# A minibinder against the helical face of an inorganic diphosphatase

The target was an inorganic diphosphatase from a Vulcanimicrobiota bacterium, a member of the enzyme family that hydrolyses pyrophosphate. The site comprised a largely acidic helical surface (Lys140, Asp144, Glu147, Arg148, Val151, Glu152, Ser154 and Glu155), a loop bearing Gly158 and Ala160, and the strand residues Ile161 and Glu162.

Target sequence: MGKAQINPTNYDAIPTYVPHEKEKLVYAVIETPAQTRHKYAFDPAYGIMQLKQTLAEGLTWPYDYGFVPQTLAEDGDPTDVLVISDAPTISGCLLKARIIGAILLKKNGTINNRLIACLPRQEGVALKTDGFDEIKDVPKDTMDGIERFLVEYSEVEGNAIEYKGTCSRKKAFAMIEADRKRRKRAKKSS

Starting binder: MSEYERYLVGYIRRVKARIKAAKKAGKSKDPAIKKKAAIRESNLRMLLKILRRMLRNYREEHA

Predicted complex (target, then binder):
């Protein structure tokens, strides 16, 4: 091999918004799939998914959990997203996410919100989530299950959590745009 | 009582026990243990509130 360089995975090359779609979609990189006891997170220094922790017995991720590329949230990480679906994807999976709102949280006094999304509508394939445009369209037991998990997870981590409620799809997009601009400002300063 | 309702009732009982343990740990002379116990109690009380809401909603839906 001459001078070719094998580069680690660079999710920061993926744009925030999916181009040329009928509806507004964002990309999401899944770090931790649904139904696992493990938490995986992308390590940009090594360019690979890393097993970060194993949750307490009986505690599993209810939905796929990941991040929106080219964003920087107030907690210093990319914007987090939970993707409601009937089945897990895989760690490292890139998917198109249809944003329906966000869960508003503080963790140890710092804003630590979670976008809530669904898979895109597919021609010829009916998904249970096709009717969800806003969080109010999601069954109460589904949203309660997510809230329960987030509190249990924070208790296991030893983090103080404050659940502030939810917000509309429109406000969730405003949050994504704010985090995208924050990312751009941070890149210029480095 | 349905299997899910029984599950929630049992979960609530276990969370109440965890709250009691956290309160006891909060009497520690060690400031680090005391602080950790306070955070734990606060989170567990939030969890209890969520579980009670889930049980109430389930019962109303299946009454």
């Amino acid at each position: 091999m001459g001078k070719a360089q094998i580069n680690p995975t660079n999710y920061d090359a993926i744009p925030t918004y999916v181009p040329h779609e009928k509806e507004k979609l964002v990309y999401a990189v899944i770090e931790t799939p649904a139904q696992t006891r493990h938490k995986y997170a992308f390590d940009p220094a090594y360019g690979i998914m890393q097993l970060k922790q194993t949750l307490a017995e009986g505690l599993t991720w209810p939905y796929d959990y990941g991040f929106v590329p080219q964003t920087l949230a107030e907690d210093g990480d990319p914007t987090d997203v939970l993707v409601i679906s009937d089945a897990p994807t895989i760690s490292g999976c890139l998917l198109k996410a249809r944003i329906i709102g966000a869960i508003l949280l503080k963790k140890n006094g710092t804003i630590n919100n979670r976008l809530i999304a669904c898979l895109p509508r597919q021609e010829g394939v009916a998904l249970k989530t096709d009717g969800f445009d806003e969080i109010k369209d999601v069954p109460k037991d589904t949203m309660d299950g997510i809230e329960r998990f987030l509190v249990e997870y924070s208790e296991v981590e030893g983090n103080a959590i404050e659940y502030k409620g939810t917000c509309s799809r429109k406000k969730a997009f405003a949050m994504i745009e704010a985090d995208r601009k924050r990312r751009k400002r941070a890149k210029k300063s480095s | 009582m349905s299997e899910y309702e029984r599950y929630l009732v049992g979960y609530i009982r276990r969370v109440k026990a965890r709250i009691k343990a956290a309160k006891k740990a909060g009497k520690s002379k060690d400031p680090a243990i005391k602080k950790k116990a306070a955070i734990r109690e606060s989170n567990l009380r939030m969890l209890l509130k969520i579980l009670r809401r889930m049980l109430r909603n389930y019962r109303e839906e299946h009454a």

The binder had 63 residues, so every residue numbered above 100 belongs to the target. Its first helix contributed Tyr11 and Arg18, and its second helix the remaining contacts. All structures and binding outcomes described here were computed, and none was measured. Each step modified the best design so far, termed the reference, and was compared with it.

## The middle of the second helix

The first step modelled p.Leu47Ile with p.Ile50Met, which appeared to impair binding severely. Binder Leu47 had rested against target Arg148 and Glu152, and Ile50 against Glu147, Arg148 and Val151. The variant could not be placed reliably. Since both substitutions preserved hydrophobicity, side-chain shape probably mattered here.

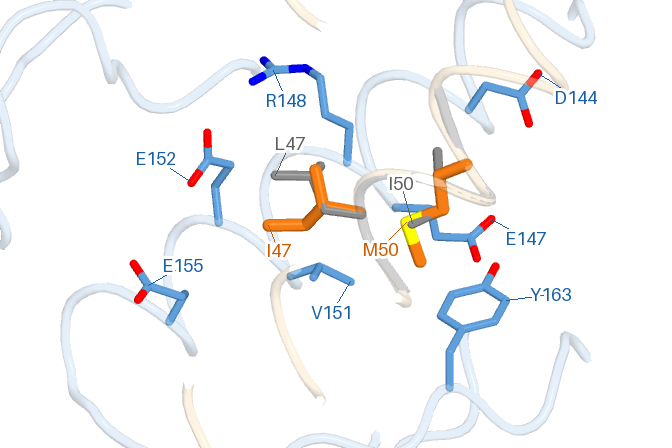
Substitutions p.Leu47Ile and p.Ile50Met, overlaid on the reference pose near Glu147, Arg148, Val151 and Glu152, with old side chains gray, new ones orange and target residues blue. In every panel, a dashed line is a polar contact in that particular model; the discussion ignores those that don't recur across predictions.

The next step examined p.Leu47Val with p.Arg53Phe, and the prediction was greatly reduced binding. No dependable pose emerged. Valine shortened the side chain at 47, while phenylalanine could not reproduce the salt bridges from Arg53 to Asp144 and Glu147. Either loss could have been responsible.

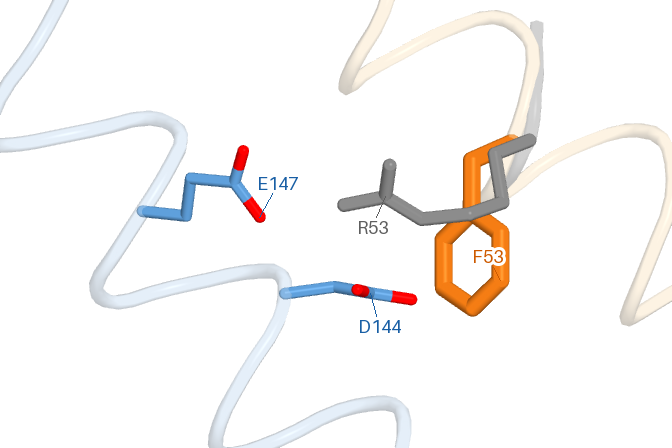
Substitution p.Arg53Phe, overlaid on the reference pose beside Asp144 and Glu147.

The form carrying p.Asn43Lys and p.Met46Leu was predicted to grip the target far less tightly. Asn43 had hydrogen-bonded to the backbone of target Asn159 and Ile161, and Met46 had lain against Val151 and Ile161. The variant's placement was uncertain, but lysine, longer and unable to accept hydrogen bonds, was plausibly a poor substitute for the amide.

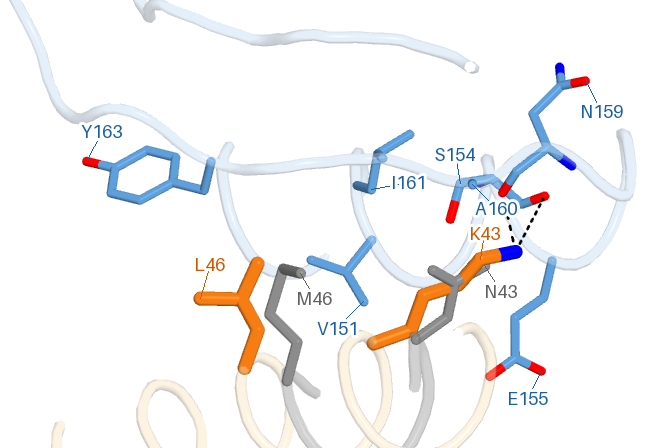
Substitutions p.Asn43Lys and p.Met46Leu near Val151, Glu155, Asn159 and Ile161.

## The loop and the flanks of the contact face

The binder was then changed by p.Ser28Thr and p.Lys36Gln, and a predicted impairment followed. Neither Ser28, in the loop, nor Lys36, in the second helix, had held a stable contact. Thr28 made none either, and Gln36 only grazed Gly158. The contacts did not explain the decline, although removing positive charge near an acidic site may have contributed.

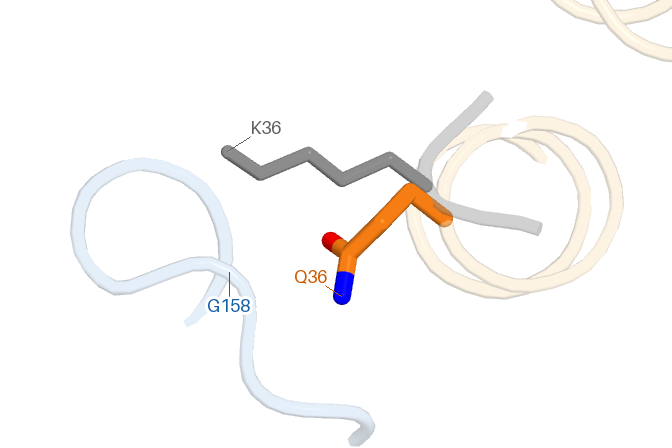
Substitution p.Lys36Gln beside Gly158.

Evaluation of p.Arg40Pro with p.Leu51Glu gave a much looser predicted binder than the reference, with no credible pose. Arg40 had formed a salt bridge with Glu155, and Leu51 had touched Arg148. Proline removed that charge and could have distorted the helix, while glutamate brought another acid toward an acidic surface.

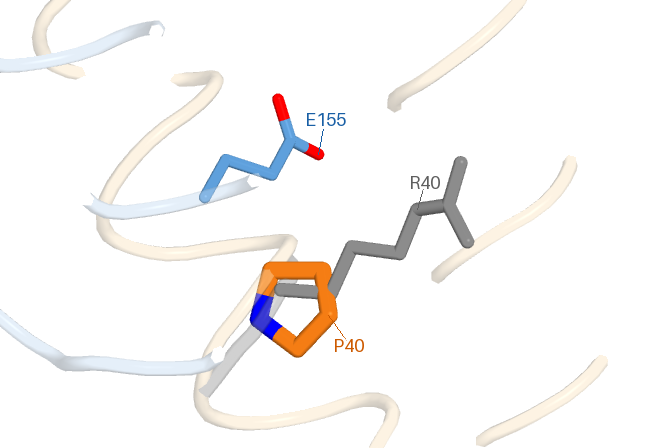
Substitution p.Arg40Pro beside Glu155.

For this binder, p.Leu44Met with p.Leu51Val was predicted to help binding, and the variant became the reference. Met44 lay against Glu155 as leucine had, whereas the shorter Val51 lost touch with Arg148. Elsewhere, binder Asn57 gained a hydrogen bond to Asp144, and Ile50 left Val151. The helix may have settled slightly differently, but neither substitution could be credited alone.

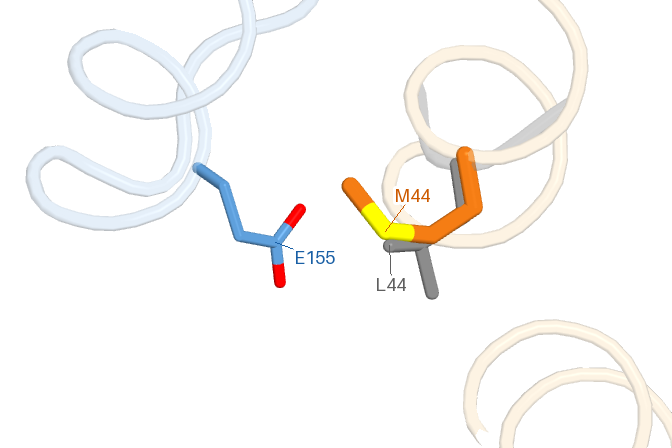
Substitution p.Leu44Met beside Glu155.

Modelled next were p.Ser42Lys and p.Met46Leu, which appeared to enhance binding and were both carried forward. Position 42 had no lasting contact before or after, and Leu46 kept Val151 while releasing Ile161. Lysine may have helped through long-range attraction or its greater helix propensity. Because leucine was tolerated here, Lys43 became the likelier cause of the third step's decline.

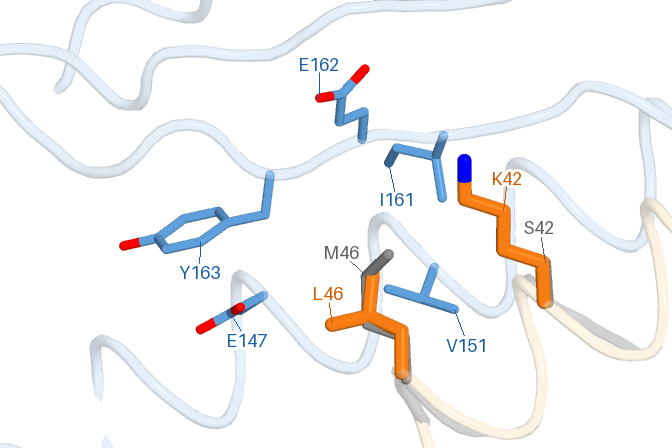
Substitutions p.Ser42Lys and p.Met46Leu near Glu147, Val151, Ile161 and Glu162.

## Contacts along the target's helix and loop

A further step looked at p.Ile39Thr with p.Leu47Ala, and the computed result was sharply reduced binding. Ile39 had covered Ala160, and Leu47 by then touched Arg148, Val151 and Glu152. Both substitutions removed nonpolar surface, which may explain why no convincing complex was obtained.

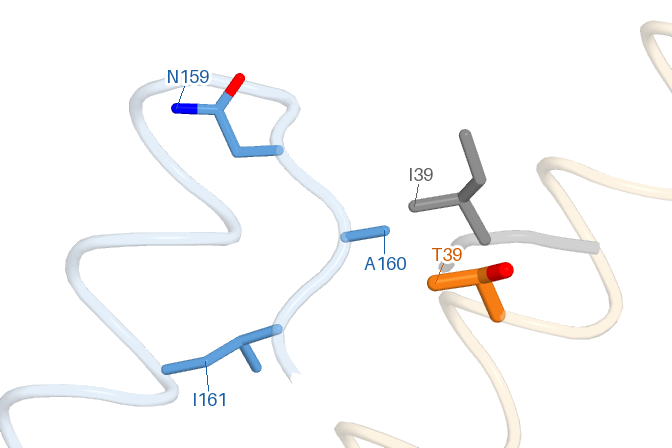
Substitution p.Ile39Thr near Asn159, Ala160 and Ile161.

The p.Leu47Phe and p.Met54Gln form was expected to hold the target much more weakly, and its pose remained unresolved. An aromatic ring may have been too bulky for the space leucine had filled. Glutamine also placed a polar group where Met54 had leaned on Asp144 and Arg148.

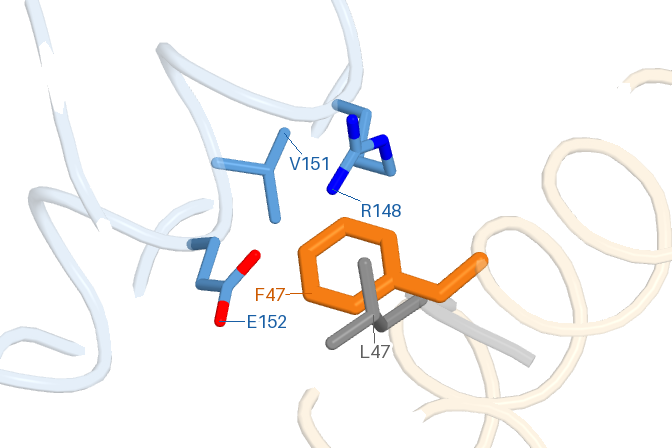
Substitution p.Leu47Phe among Arg148, Val151 and Glu152.

When the binder was changed by p.Arg40Met and p.Leu46Asn, a large predicted impairment followed. Met40 still lay against Glu155 but could form no salt bridge. The polar Asn46 gave up Val151 and only brushed Ile161, and Leu47 also lost Val151. Charge pairing and nonpolar packing thus seemed to have suffered together.

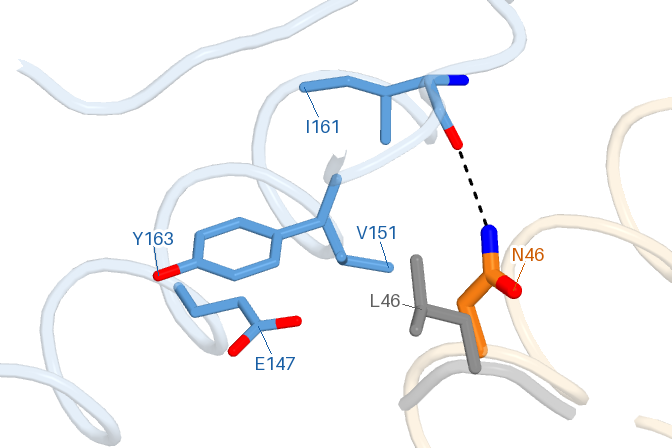
Substitution p.Leu46Asn near Glu147, Val151, Ile161 and Tyr163.

With p.Lys36Arg and p.Asn57Ser under evaluation, the binder was predicted to be about as tight as the reference, which was retained. Arg36 reached the backbone of Gly158 with a hydrogen bond, while Ser57 lost the bond to Asp144. The pose shifted, bringing Arg18 to Glu155, Ile39 to Glu162 and Ile50 to Asp144, but parting Asn43 from Asn159, Leu46 from Val151 and Arg53 from Glu147. Gains and losses apparently cancelled.

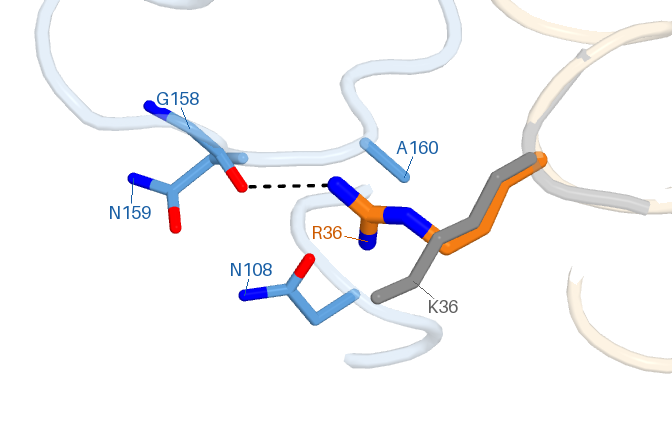
Substitution p.Lys36Arg near Gly158, Asn159 and Ala160, with the old binder overlaid on the new pose.

In this binder, p.Arg40Leu with p.Met54Phe was predicted to hinder binding greatly. Phe54 preserved the packing on Asp144 and Arg148, and Leu40 that on Glu155, but the salt bridge from position 40 disappeared. Arg18 switched from Glu152 to Glu155, and Arg53 approached the like-charged Lys140. As with Met40, nonpolar contact seemed insufficient to replace arginine, although the phenylalanine might have shared the blame.

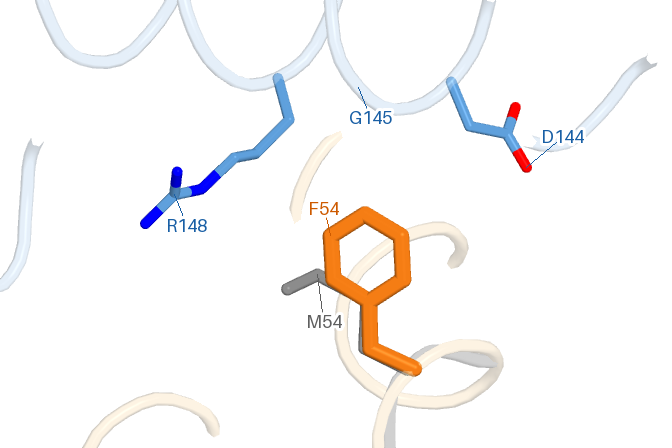
Substitution p.Met54Phe near Asp144, Gly145 and Arg148, with the old binder overlaid on the new pose.

The combination of p.Ile39Phe and p.Leu47Ala, once modelled, appeared to impair binding heavily and yielded no trustworthy pose. Alanine at 47 had now fared badly with both a smaller and a larger residue facing Ala160. The shared loss of leucine was the simplest explanation, leaving the preference at 39 unsettled.

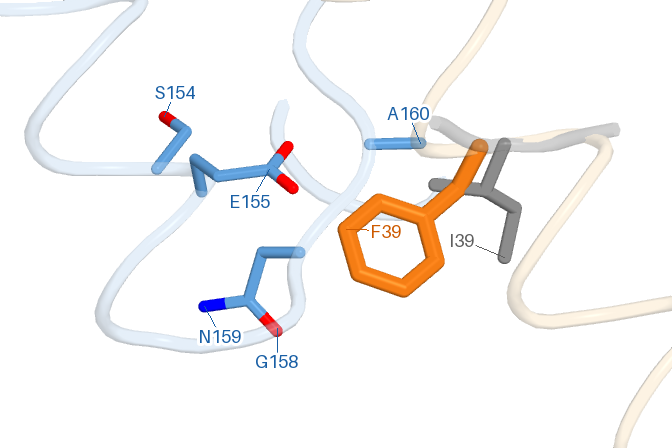
Substitution p.Ile39Phe near Glu155, Gly158, Asn159 and Ala160.

## The edge and centre of the second helix

The following step examined p.Ile33Glu with p.Met44Leu, and the prediction was enhanced binding, so this variant became the reference. Position 33 stayed clear of the target, and the restored Leu44 made only glancing contact with Glu155. Arg18 regained its salt bridge to Glu155, Ile39 reached Glu162 and Asn43 met Val151. The contacts of Asn43 with Asn159, Leu46 with Val151 and Arg53 with Glu147 were lost. A similar exchange had earlier been neutral, so contacts alone did not explain the gain. Glu33 may have stabilised the beginning of its lysine-rich helix.

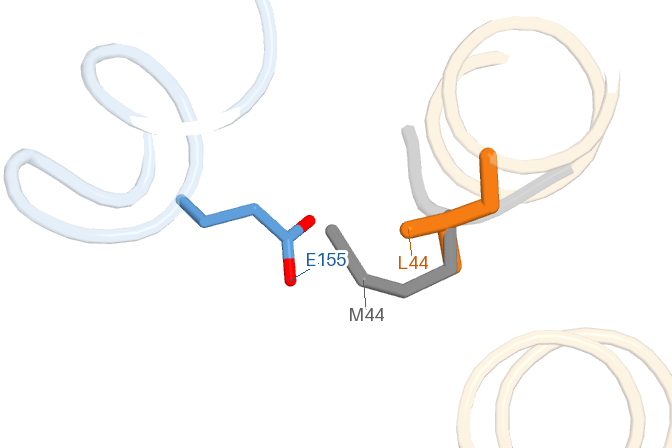
Substitution p.Met44Leu beside Glu155.

The form with p.Asn43Tyr and p.Ile50Arg was predicted to grip the target far less tightly and could not be positioned with confidence. Tyrosine replaced the compact amide bonded to the Ile161 backbone. Arginine replaced a side chain nestled against Asp144, Glu147 and Arg148, where crowding or repulsion from Arg148 may have outweighed attraction to the acids.

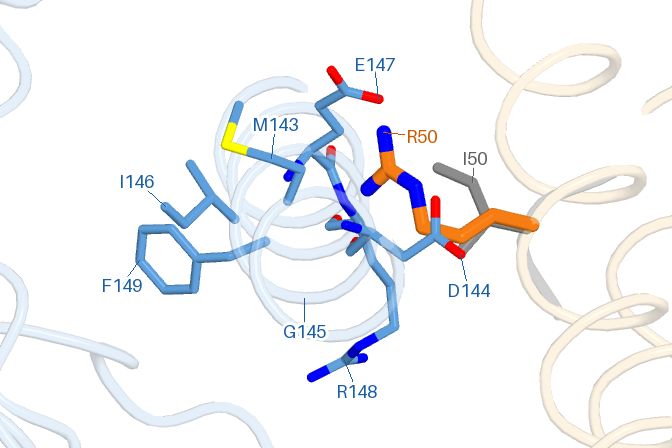
Substitution p.Ile50Arg, overlaid on the reference pose near Asp144, Glu147 and Arg148.

## What the target asked of a binder

The best design carried p.Ile33Glu, p.Ser42Lys, p.Met46Leu and p.Leu51Val. It was predicted to bind far better than the starting binder, with a confidently modelled interface.

Its sequence was: MSEYERYLVGYIRRVKARIKAAKKAGKSKDPAEKKKAAIREKNLRLLLKIVRRMLRNYREEHA

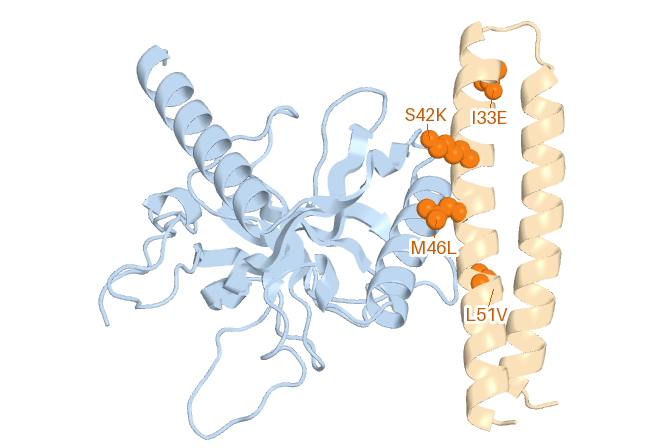
The final complex, with the target pale blue, the binder pale orange and side chains that differ from the start shown as orange spheres.

The predictions favoured an aliphatic centre surrounded by polar and positively charged partners. Binder Leu47 covered target Arg148, Val151 and Glu152, and Ile50 covered Asp144, Glu147 and Arg148, with Ile39 on Ala160 and Glu162 and Met54 on Arg148. The small amide of Asn43 bonded to the Ile161 backbone. Arg40 paired with Glu155, Arg18 with Glu152 and Glu155, and Arg53 with Asp144 despite the nearby Lys140. Tyr11 hydrogen-bonded to Arg148 and Glu152, although neither it nor Arg18 was varied.

Because substitutions always came in pairs, individual preferences remained inferences. The predictions argued against resizing or reshaping Leu47, lengthening Ile50, enlarging Asn43, removing the charge of Arg40 or Arg53, and introducing asparagine at 46 or glutamate at 51. They favoured preserving the main contacts and refining the periphery, at positions such as 33, 42, 46 and 51, none of which steadily touched the target in the best design.